The chemical problem at this site is how to cover a few greasy patches while satisfying the polar and charged groups around them. The target is an HTH cro/C1-type domain-containing protein from a Phycisphaerales bacterium, possibly just one domain of it, and the site mixes helix faces with loops that offer leucines and backbone. The binder was a 120-residue nanobody. The structures and binding effects are all model predictions, so experiments could tell a different story.

Target sequence: MTVSEQLRKAIEDCGLSRFELAKRSGVAESVLSRFVVSGRELRSGNLDQLCKTLGLRLAPAKPAKRGKGQ

Starting nanobody: QVKLQQSGGGLVQPGGSLRLSCAASESISNMIVYGWYRQAPGNQRELVATILGDGSTYYADSVKGRFTISRDNAKNTVYLQMNNLEPGDTAVYYCNLIRLSGSNEYGSYWGQGTQVTVSS

Computed backbone of the complex, before any changes:
Amino acid sequence: MTVSEQLRKAIEDCGLSRFELAKRSGVAESVLSRFVVSGRELRSGNLDQLCKTLGLRLAPAKPAKRGKGQ
Amino acid sequence: QVKLQQSGGGLVQPGGSLRLSCAASESISNMIVYGWYRQAPGNQRELVATILGDGSTYYADSVKGRFTISRDNAKNTVYLQMNNLEPGDTAVYYCNLIRLSGSNEYGSYWGQGTQVTVSS
């Protein structure tokens, strides 16, 4: 899954309404809805605010886990 | 893949208190959502309380002021303290934890459910 796809699932699954999440993140409810429902992109400022609310940080990629066969 | 083990439910009189626990098999420090839901018979599951990744909390209006969500990262456990319980709080309670991973490992994990019954 891409970062965007994971983020869309998190927004859908977090239990908060889009109204509540918008209020906490400062990202307009319509922007969240278009991102989730219509697959529109987020501008970087909106992405920053949403990631702050969810506690997400960029990190360097790690080697793939070797436990897939386990 | 994360296993959640719930405990702490039971039968209690109105006005009583219970603390629900949700112990994870892995570290919970990287979760973005820590939530408690409940479902009474014949009703849809409803969000009761959540902690978001930034540490902020949300409570449903029906439990605000009576319930407190918390977490203990050292014990990998999420709690729901329920005070001044009412018969309307009778439901099965579920914990839910959500993790994002940069290796395409989105995870939404649910506990097995804990019955809470409030009756005189």

Numbering runs sequentially along each chain rather than following an antibody scheme. Each step made one or two swaps in the baseline, meaning the best design up to that point.

## Step 1: I32L

Ile32 in the binder's CDR1 rested against the target's Leu54 and Leu56. With I32L, predicted binding was weaker, and the variant could not be placed reliably. Leucine is equally greasy but branches farther from the backbone, so shape may matter here as well as hydrophobicity.

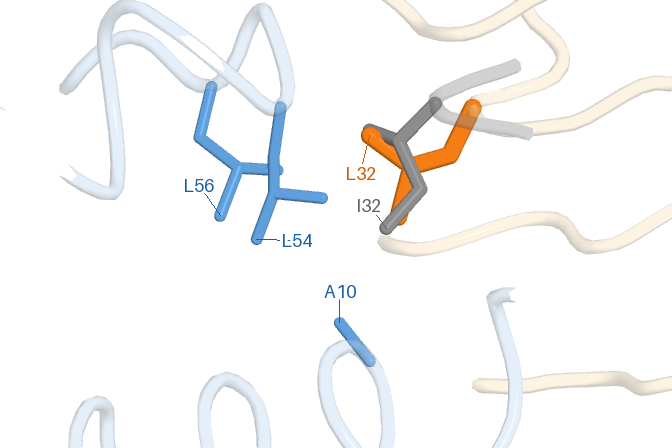
I32L near target Ala10, Leu54 and Leu56, with the old side chain gray, the new one orange and target residues blue. In every panel, a dashed line is a polar contact in that particular model; only those that persist from model to model count as bonds in the text.

## Step 2: S101N and Y106F

In CDR3, Ser101 made a backbone hydrogen bond to target Gln6. Tyr106 lay across the target's Met1, Lys9, Ala10 and Asp13, hydrogen bonding to the last. The modelled interaction got weaker with S101N and Y106F, and the pose became uncertain. Losing the tyrosine hydroxyl is a plausible cause, but the two swaps cannot be separated.

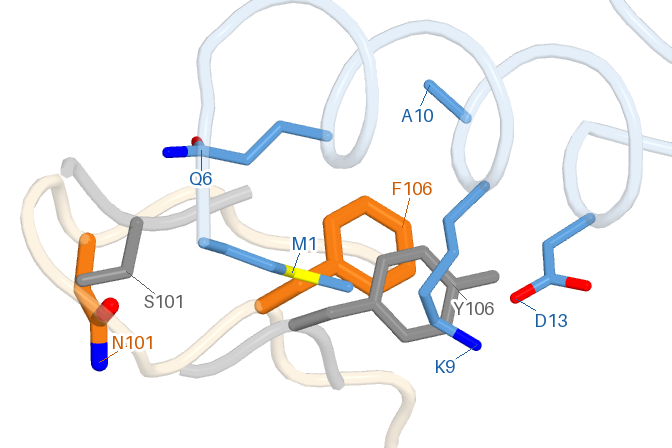
Y106F and S101N with target Met1, Gln6, Lys9, Ala10 and Asp13.

## Step 3: G53N

Gly53 in CDR2 only grazed the target's Thr53, Leu54 and Gly55. The G53N variant was expected to be a much weaker binder and had no dependable pose. A glycine with little contact can still matter, because it lets a loop approach closely or bend in ways other residues resist.

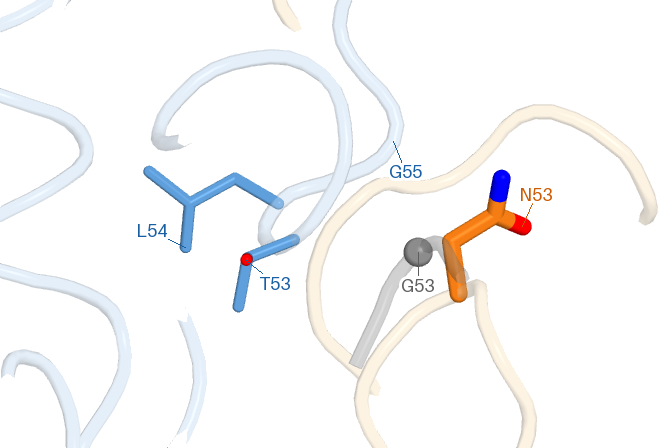
G53N beside target Thr53, Leu54 and Gly55.

## Step 4: G53D

G53D put a negative charge on the same binder glycine, at the edge of target residues 53 to 55. Predicted binding was far weaker, with no clear arrangement of the complex. Since the similarly sized, neutral asparagine had fared badly too, charge alone was an unlikely explanation.

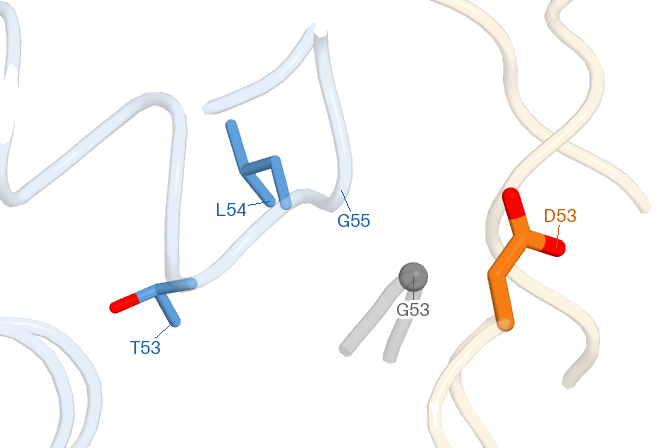
G53D laid onto the earlier design's pose, with target Thr53, Leu54 and Gly55.

## Step 5: G53K

G53K gave that lightly contacting position a long, flexible, positive side chain. The modelled interaction weakened sharply, and the placement was again unreliable. Neutral, negative and positive replacements had all lost, suggesting that the useful feature was glycine's lack of a side chain.

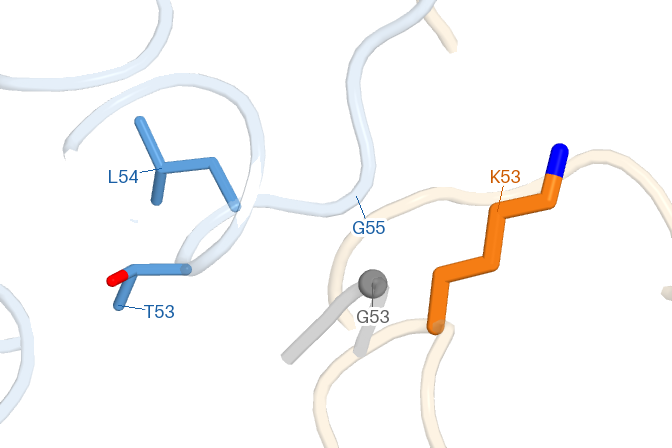
G53K next to target Thr53, Leu54 and Gly55.

## Step 6: Y106S

Y106S replaced the CDR3 ring that spanned the target's Met1, Lys9, Ala10 and Asp13. This was expected to be a far weaker binder, and no trustworthy pose emerged. Serine keeps a hydroxyl, but it probably can neither cover that helix face nor reach target Asp13 from the same backbone position.

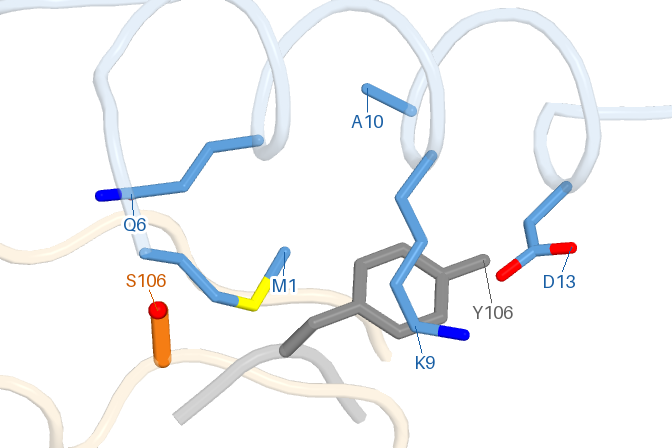
Y106S with target Met1, Gln6, Lys9, Ala10 and Asp13.

## Step 7: Y106T

Y106T exchanged the same tyrosine, the hydrogen bond partner of target Asp13, for threonine. Predicted binding again became much weaker, leaving the binder's position unresolved. One methyl group more than serine was apparently no substitute for a broad aromatic surface.

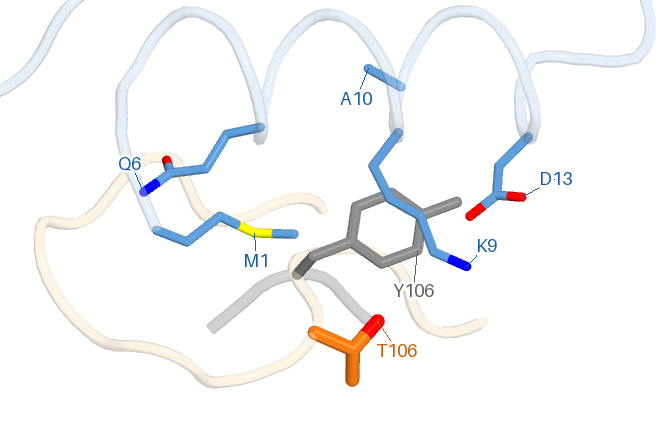
Y106T with target Met1, Gln6, Lys9, Ala10 and Asp13.

## Step 8: N104G and E105R

Both CDR3 residues were peripheral: Asn104 brushed the target's Met1 and Gln6, and Glu105 brushed Gln6. N104G with E105R gave a weaker modelled interaction and an uncertain pose. The pair loosened the backbone and reversed a charge at once, and the slight original contacts do not show which mattered.

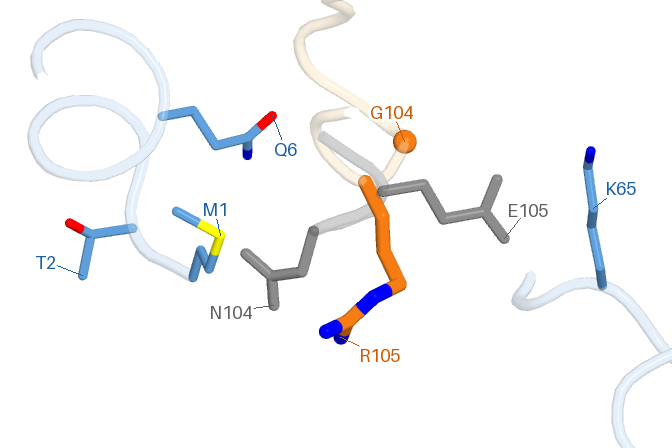
N104G and E105R laid onto the earlier design's pose, with target Met1, Thr2, Gln6 and Lys65.

## Step 9: D54F and L100W

Asp54 in CDR2 leaned on target Thr53 and shared a backbone-to-backbone hydrogen bond with it. Leu100 in CDR3 contacted the target's Gln6 and Leu56. With D54F and L100W, the nanobody was expected to be a weaker binder, and it could not be docked with confidence. Either large ring might have crowded the interface.

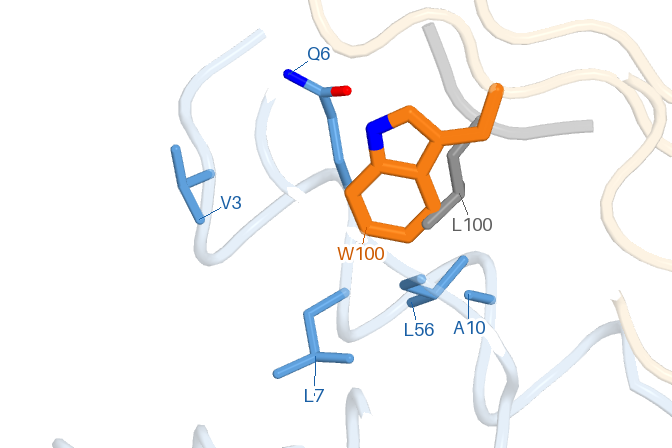
L100W among target Val3, Gln6, Leu7, Ala10 and Leu56.

## Step 10: N104T and E105L

N104T and E105L changed the CDR3 pair that skimmed the target's Met1 and Gln6. Predicted binding was weaker, with no settled pose to inspect. Making this edge greasier did not help, perhaps because the swaps disturbed the loop's shape, but the contacts leave the cause open.

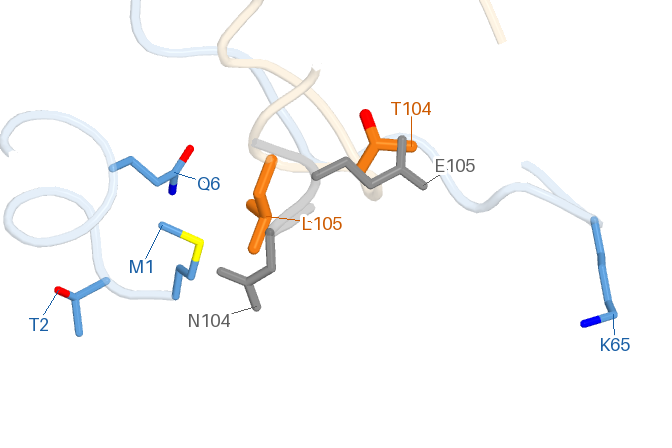
E105L and N104T near target Met1, Thr2, Gln6 and Lys65.

## Step 11: D54G

D54G removed the side chain from the CDR2 aspartate that sat against target Thr53 and bonded to its backbone. The modelled interaction got much stronger, and this design became the baseline.

Gly54 kept the backbone hydrogen bond while giving up the packing contact, so the aspartate side chain had apparently been a liability. A carboxylate is costly to pull out of water without a good partner, and a second glycine beside binder Gly53 may also have eased the turn.

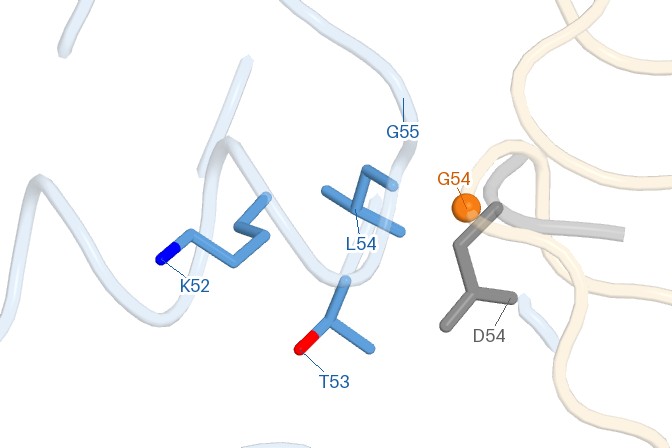
D54G with target Lys52, Thr53, Leu54 and Gly55.

## Step 12: G54D and Y106E

In the new baseline, binder Gly54 bonded to the backbone of target Thr53, while Tyr106 covered the target's Met1, Gln6, Lys9, Ala10 and Asp13. G54D with Y106E made predicted binding far weaker and the pose indeterminate. The first swap undid the previous gain. The second may have added to the loss by putting a carboxylate near target Asp13.

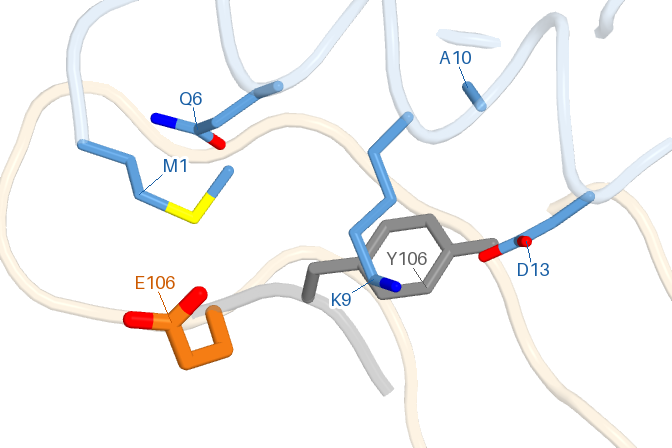
Y106E with target Met1, Gln6, Lys9, Ala10 and Asp13.

## Step 13: V33I

Val33 in CDR1 sat against target Cys14, and V33I lengthened it by one carbon. The result was expected to be a much weaker binder. Ile33 still touched the cysteine, so the contacts do not explain the drop. A tight fit with no spare room is one possibility.

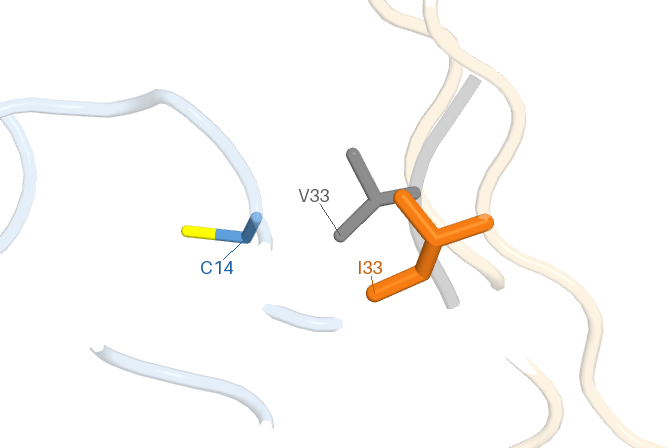
V33I against target Cys14.

## Step 14: T50F

Thr50 in CDR2 was one of several binder residues gathered around target Leu16. After T50F, the modelled interaction was far weaker and no convincing pose remained. Phenylalanine would normally suit a leucine neighbor, but binder Leu47, Leu52 and Tyr58 probably left too little space for another ring.

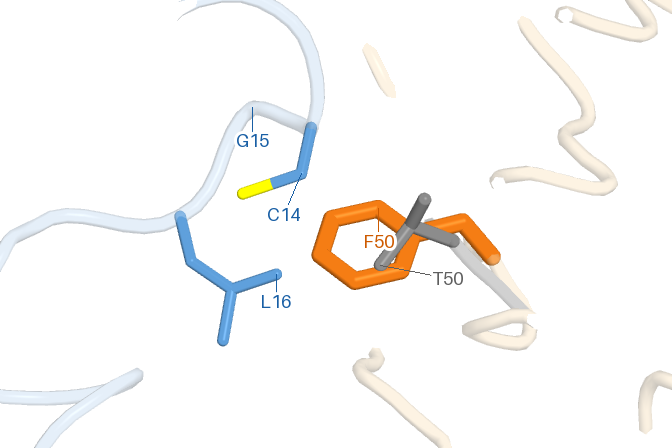
T50F near target Cys14, Gly15 and Leu16.

## Step 15: Y58K

Tyr58 in CDR2 lay against the target's Leu16, Glu20 and Arg24. Y58K left predicted binding much weaker.

Lys58 formed a salt bridge with target Glu20 and still touched Arg24, but it lost Leu16. Binder Leu47 also came away from target Gly15 and Leu16, and binder Ile32 traded target Leu54 for Ala10. An exposed ion pair, competing with water, was probably poor compensation for uncovering the leucine.

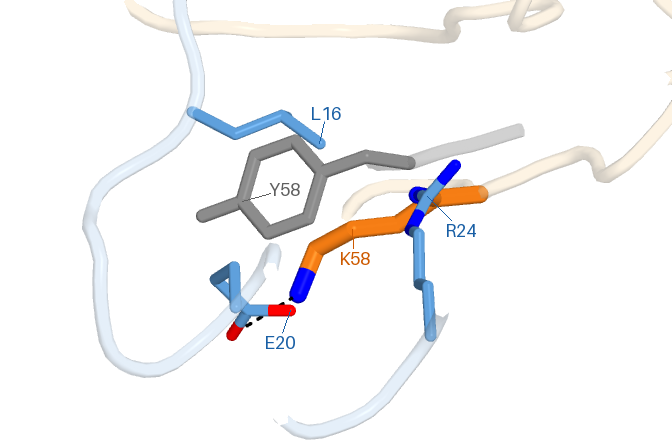
Y58K with target Leu16, Glu20 and Arg24.

## Step 16: Y106D

Y106D put a short acid in place of the binder ring that stretched from target Met1 to Asp13. The modelled interaction became far weaker.

Asp106 held no consistent contact, and the pose shifted. Binder Ser101 gained a hydrogen bond to target Lys9, Ser103 reached target Met1, and Ile32 moved from target Leu54 to Ala10, while binder Leu47 left target Gly15 and Leu16. Changes this widespread suggested that the tyrosine helped orient the whole nanobody. Repulsion from target Asp13 may have contributed, although small neutral replacements had also lost badly.

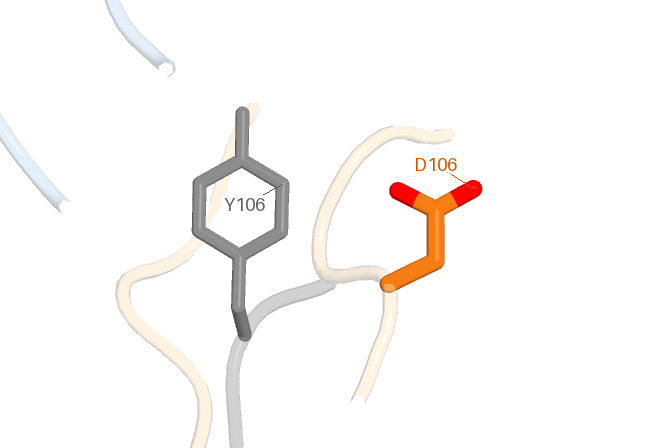
Y106D with the old binder laid onto the new pose, where no target residue is close enough to be drawn.

## Step 17: I32M and S103I

Ile32 in CDR1 contacted the target's Leu54 and Leu56, whereas Ser103 in CDR3 had no regular partner. Together, I32M and S103I were expected to give a much weaker binder.

Met32 only skirted target Gly55 and Leu56. Ile103 gained a backbone hydrogen bond to target Gln6 and binder Leu52 reached target Leu54, but binder Leu47 and Tyr106 lost their packing against target Leu16 and Asp13, respectively. A poorer fit at position 32 would agree with step 1, though the second swap could share the blame.

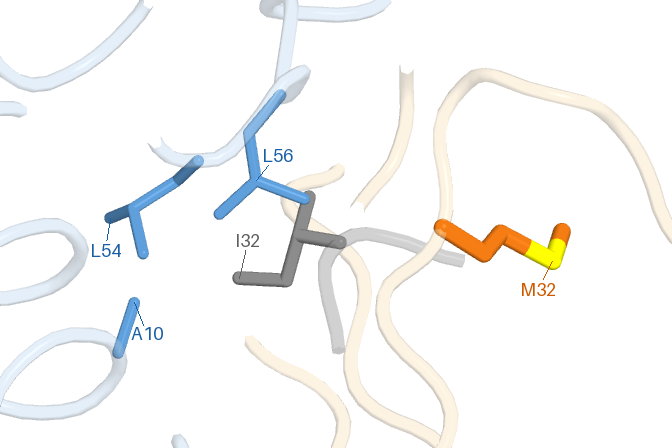
I32M near target Ala10, Leu54 and Leu56.

## Step 18: L100A and N104G

In CDR3, Leu100 rested on the target's Gln6 and Leu56, and Asn104 made glancing contact with the target's Met1 and Gln6. Predicted binding was stronger with L100A and N104G, and both joined D54G in the baseline.

Ala100 kept only faint contact, but Gly104 formed a backbone-to-backbone hydrogen bond with target Met1. Binder Gly102 and Glu105 gained backbone hydrogen bonds to target Gln6, and over in CDR2, Gly53 paired with the backbone of target Leu54. Binder Tyr106 stopped packing against target Asp13 but kept its hydrogen bond.

Less bulk and more flexibility probably let the loops settle closer. Neither swap can take the credit alone, and N104G had been part of a losing pair in step 8.

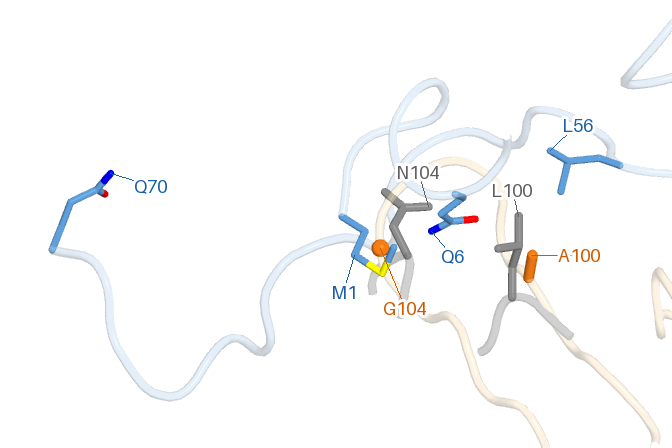
L100A and N104G with target Met1, Gln6, Leu56 and Gln70.

## Step 19: Y58R and S101P

Binder Tyr58 covered the target's Leu16, Glu20 and Arg24, and binder Ser101 made a backbone hydrogen bond to target Gln6. Y58R with S101P weakened the modelled interaction greatly and left the pose in doubt, so the baseline stood. Arginine may have had the same drawback as lysine at position 58. Proline stiffens a loop and lacks a backbone NH, so it was an equally plausible culprit.

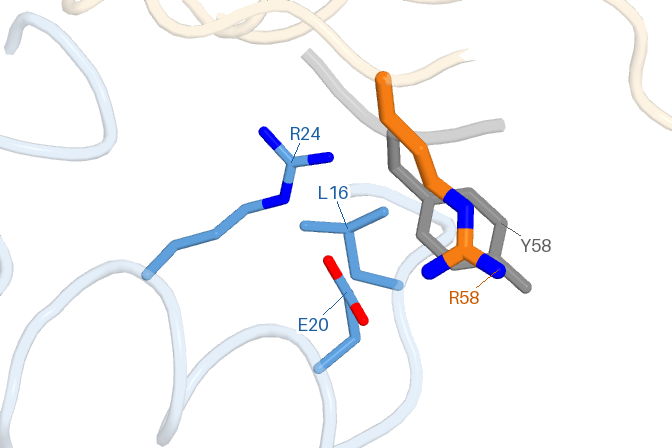
Y58R with target Leu16, Glu20 and Arg24.

## What this target wants

The best design came from step 18 and carried D54G, L100A and N104G. It was expected to be a much stronger binder than the start, and its interface was predicted with confidence.

Final nanobody: QVKLQQSGGGLVQPGGSLRLSCAASESISNMIVYGWYRQAPGNQRELVATILGGGSTYYADSVKGRFTISRDNAKNTVYLQMNNLEPGDTAVYYCNLIRASGSGEYGSYWGQGTQVTVSS

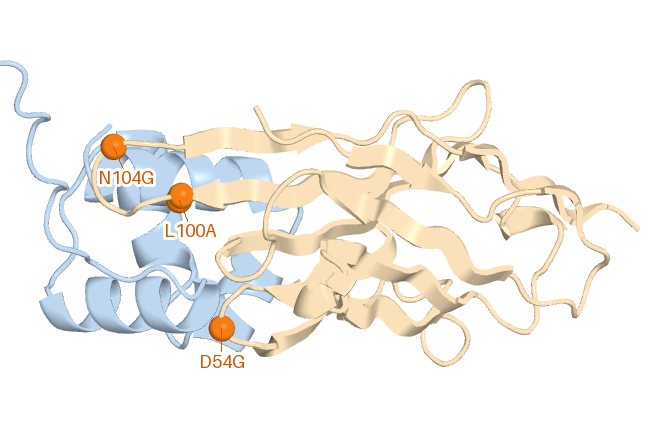
The final complex, with the target pale blue, the binder pale orange and the side chains that differ from the start as orange spheres.

The predictions favor tyrosine at two binder positions. Tyr106 covers the target's first helix and hydrogen bonds to target Asp13 and the backbone of Lys9 and Ala10. Tyr58 spans the target's Leu16, Glu20 and Arg24, with binder Ser56 and the backbone of Thr57 also engaging the arginine.

For the nonpolar contacts, they favor side chains of modest size and the original shape: binder Ile32 against target Leu54 and Leu56, Val33 against target Cys14, and Leu47 and Thr50 around target Leu16.

Elsewhere they favor small residues that let the backbone do the bonding. Binder Gly53 and Gly54 pair with target Leu54 and Thr53. With Ala100 and Gly104 present together, CDR3 bonds to the target's Met1 and Gln6.

The things to avoid, by these predictions, are side chains at binder position 53, aspartate at 54, extra bulk at 33 or 50, a small or acidic residue at 106, and giving up the ring at 58 for a salt bridge.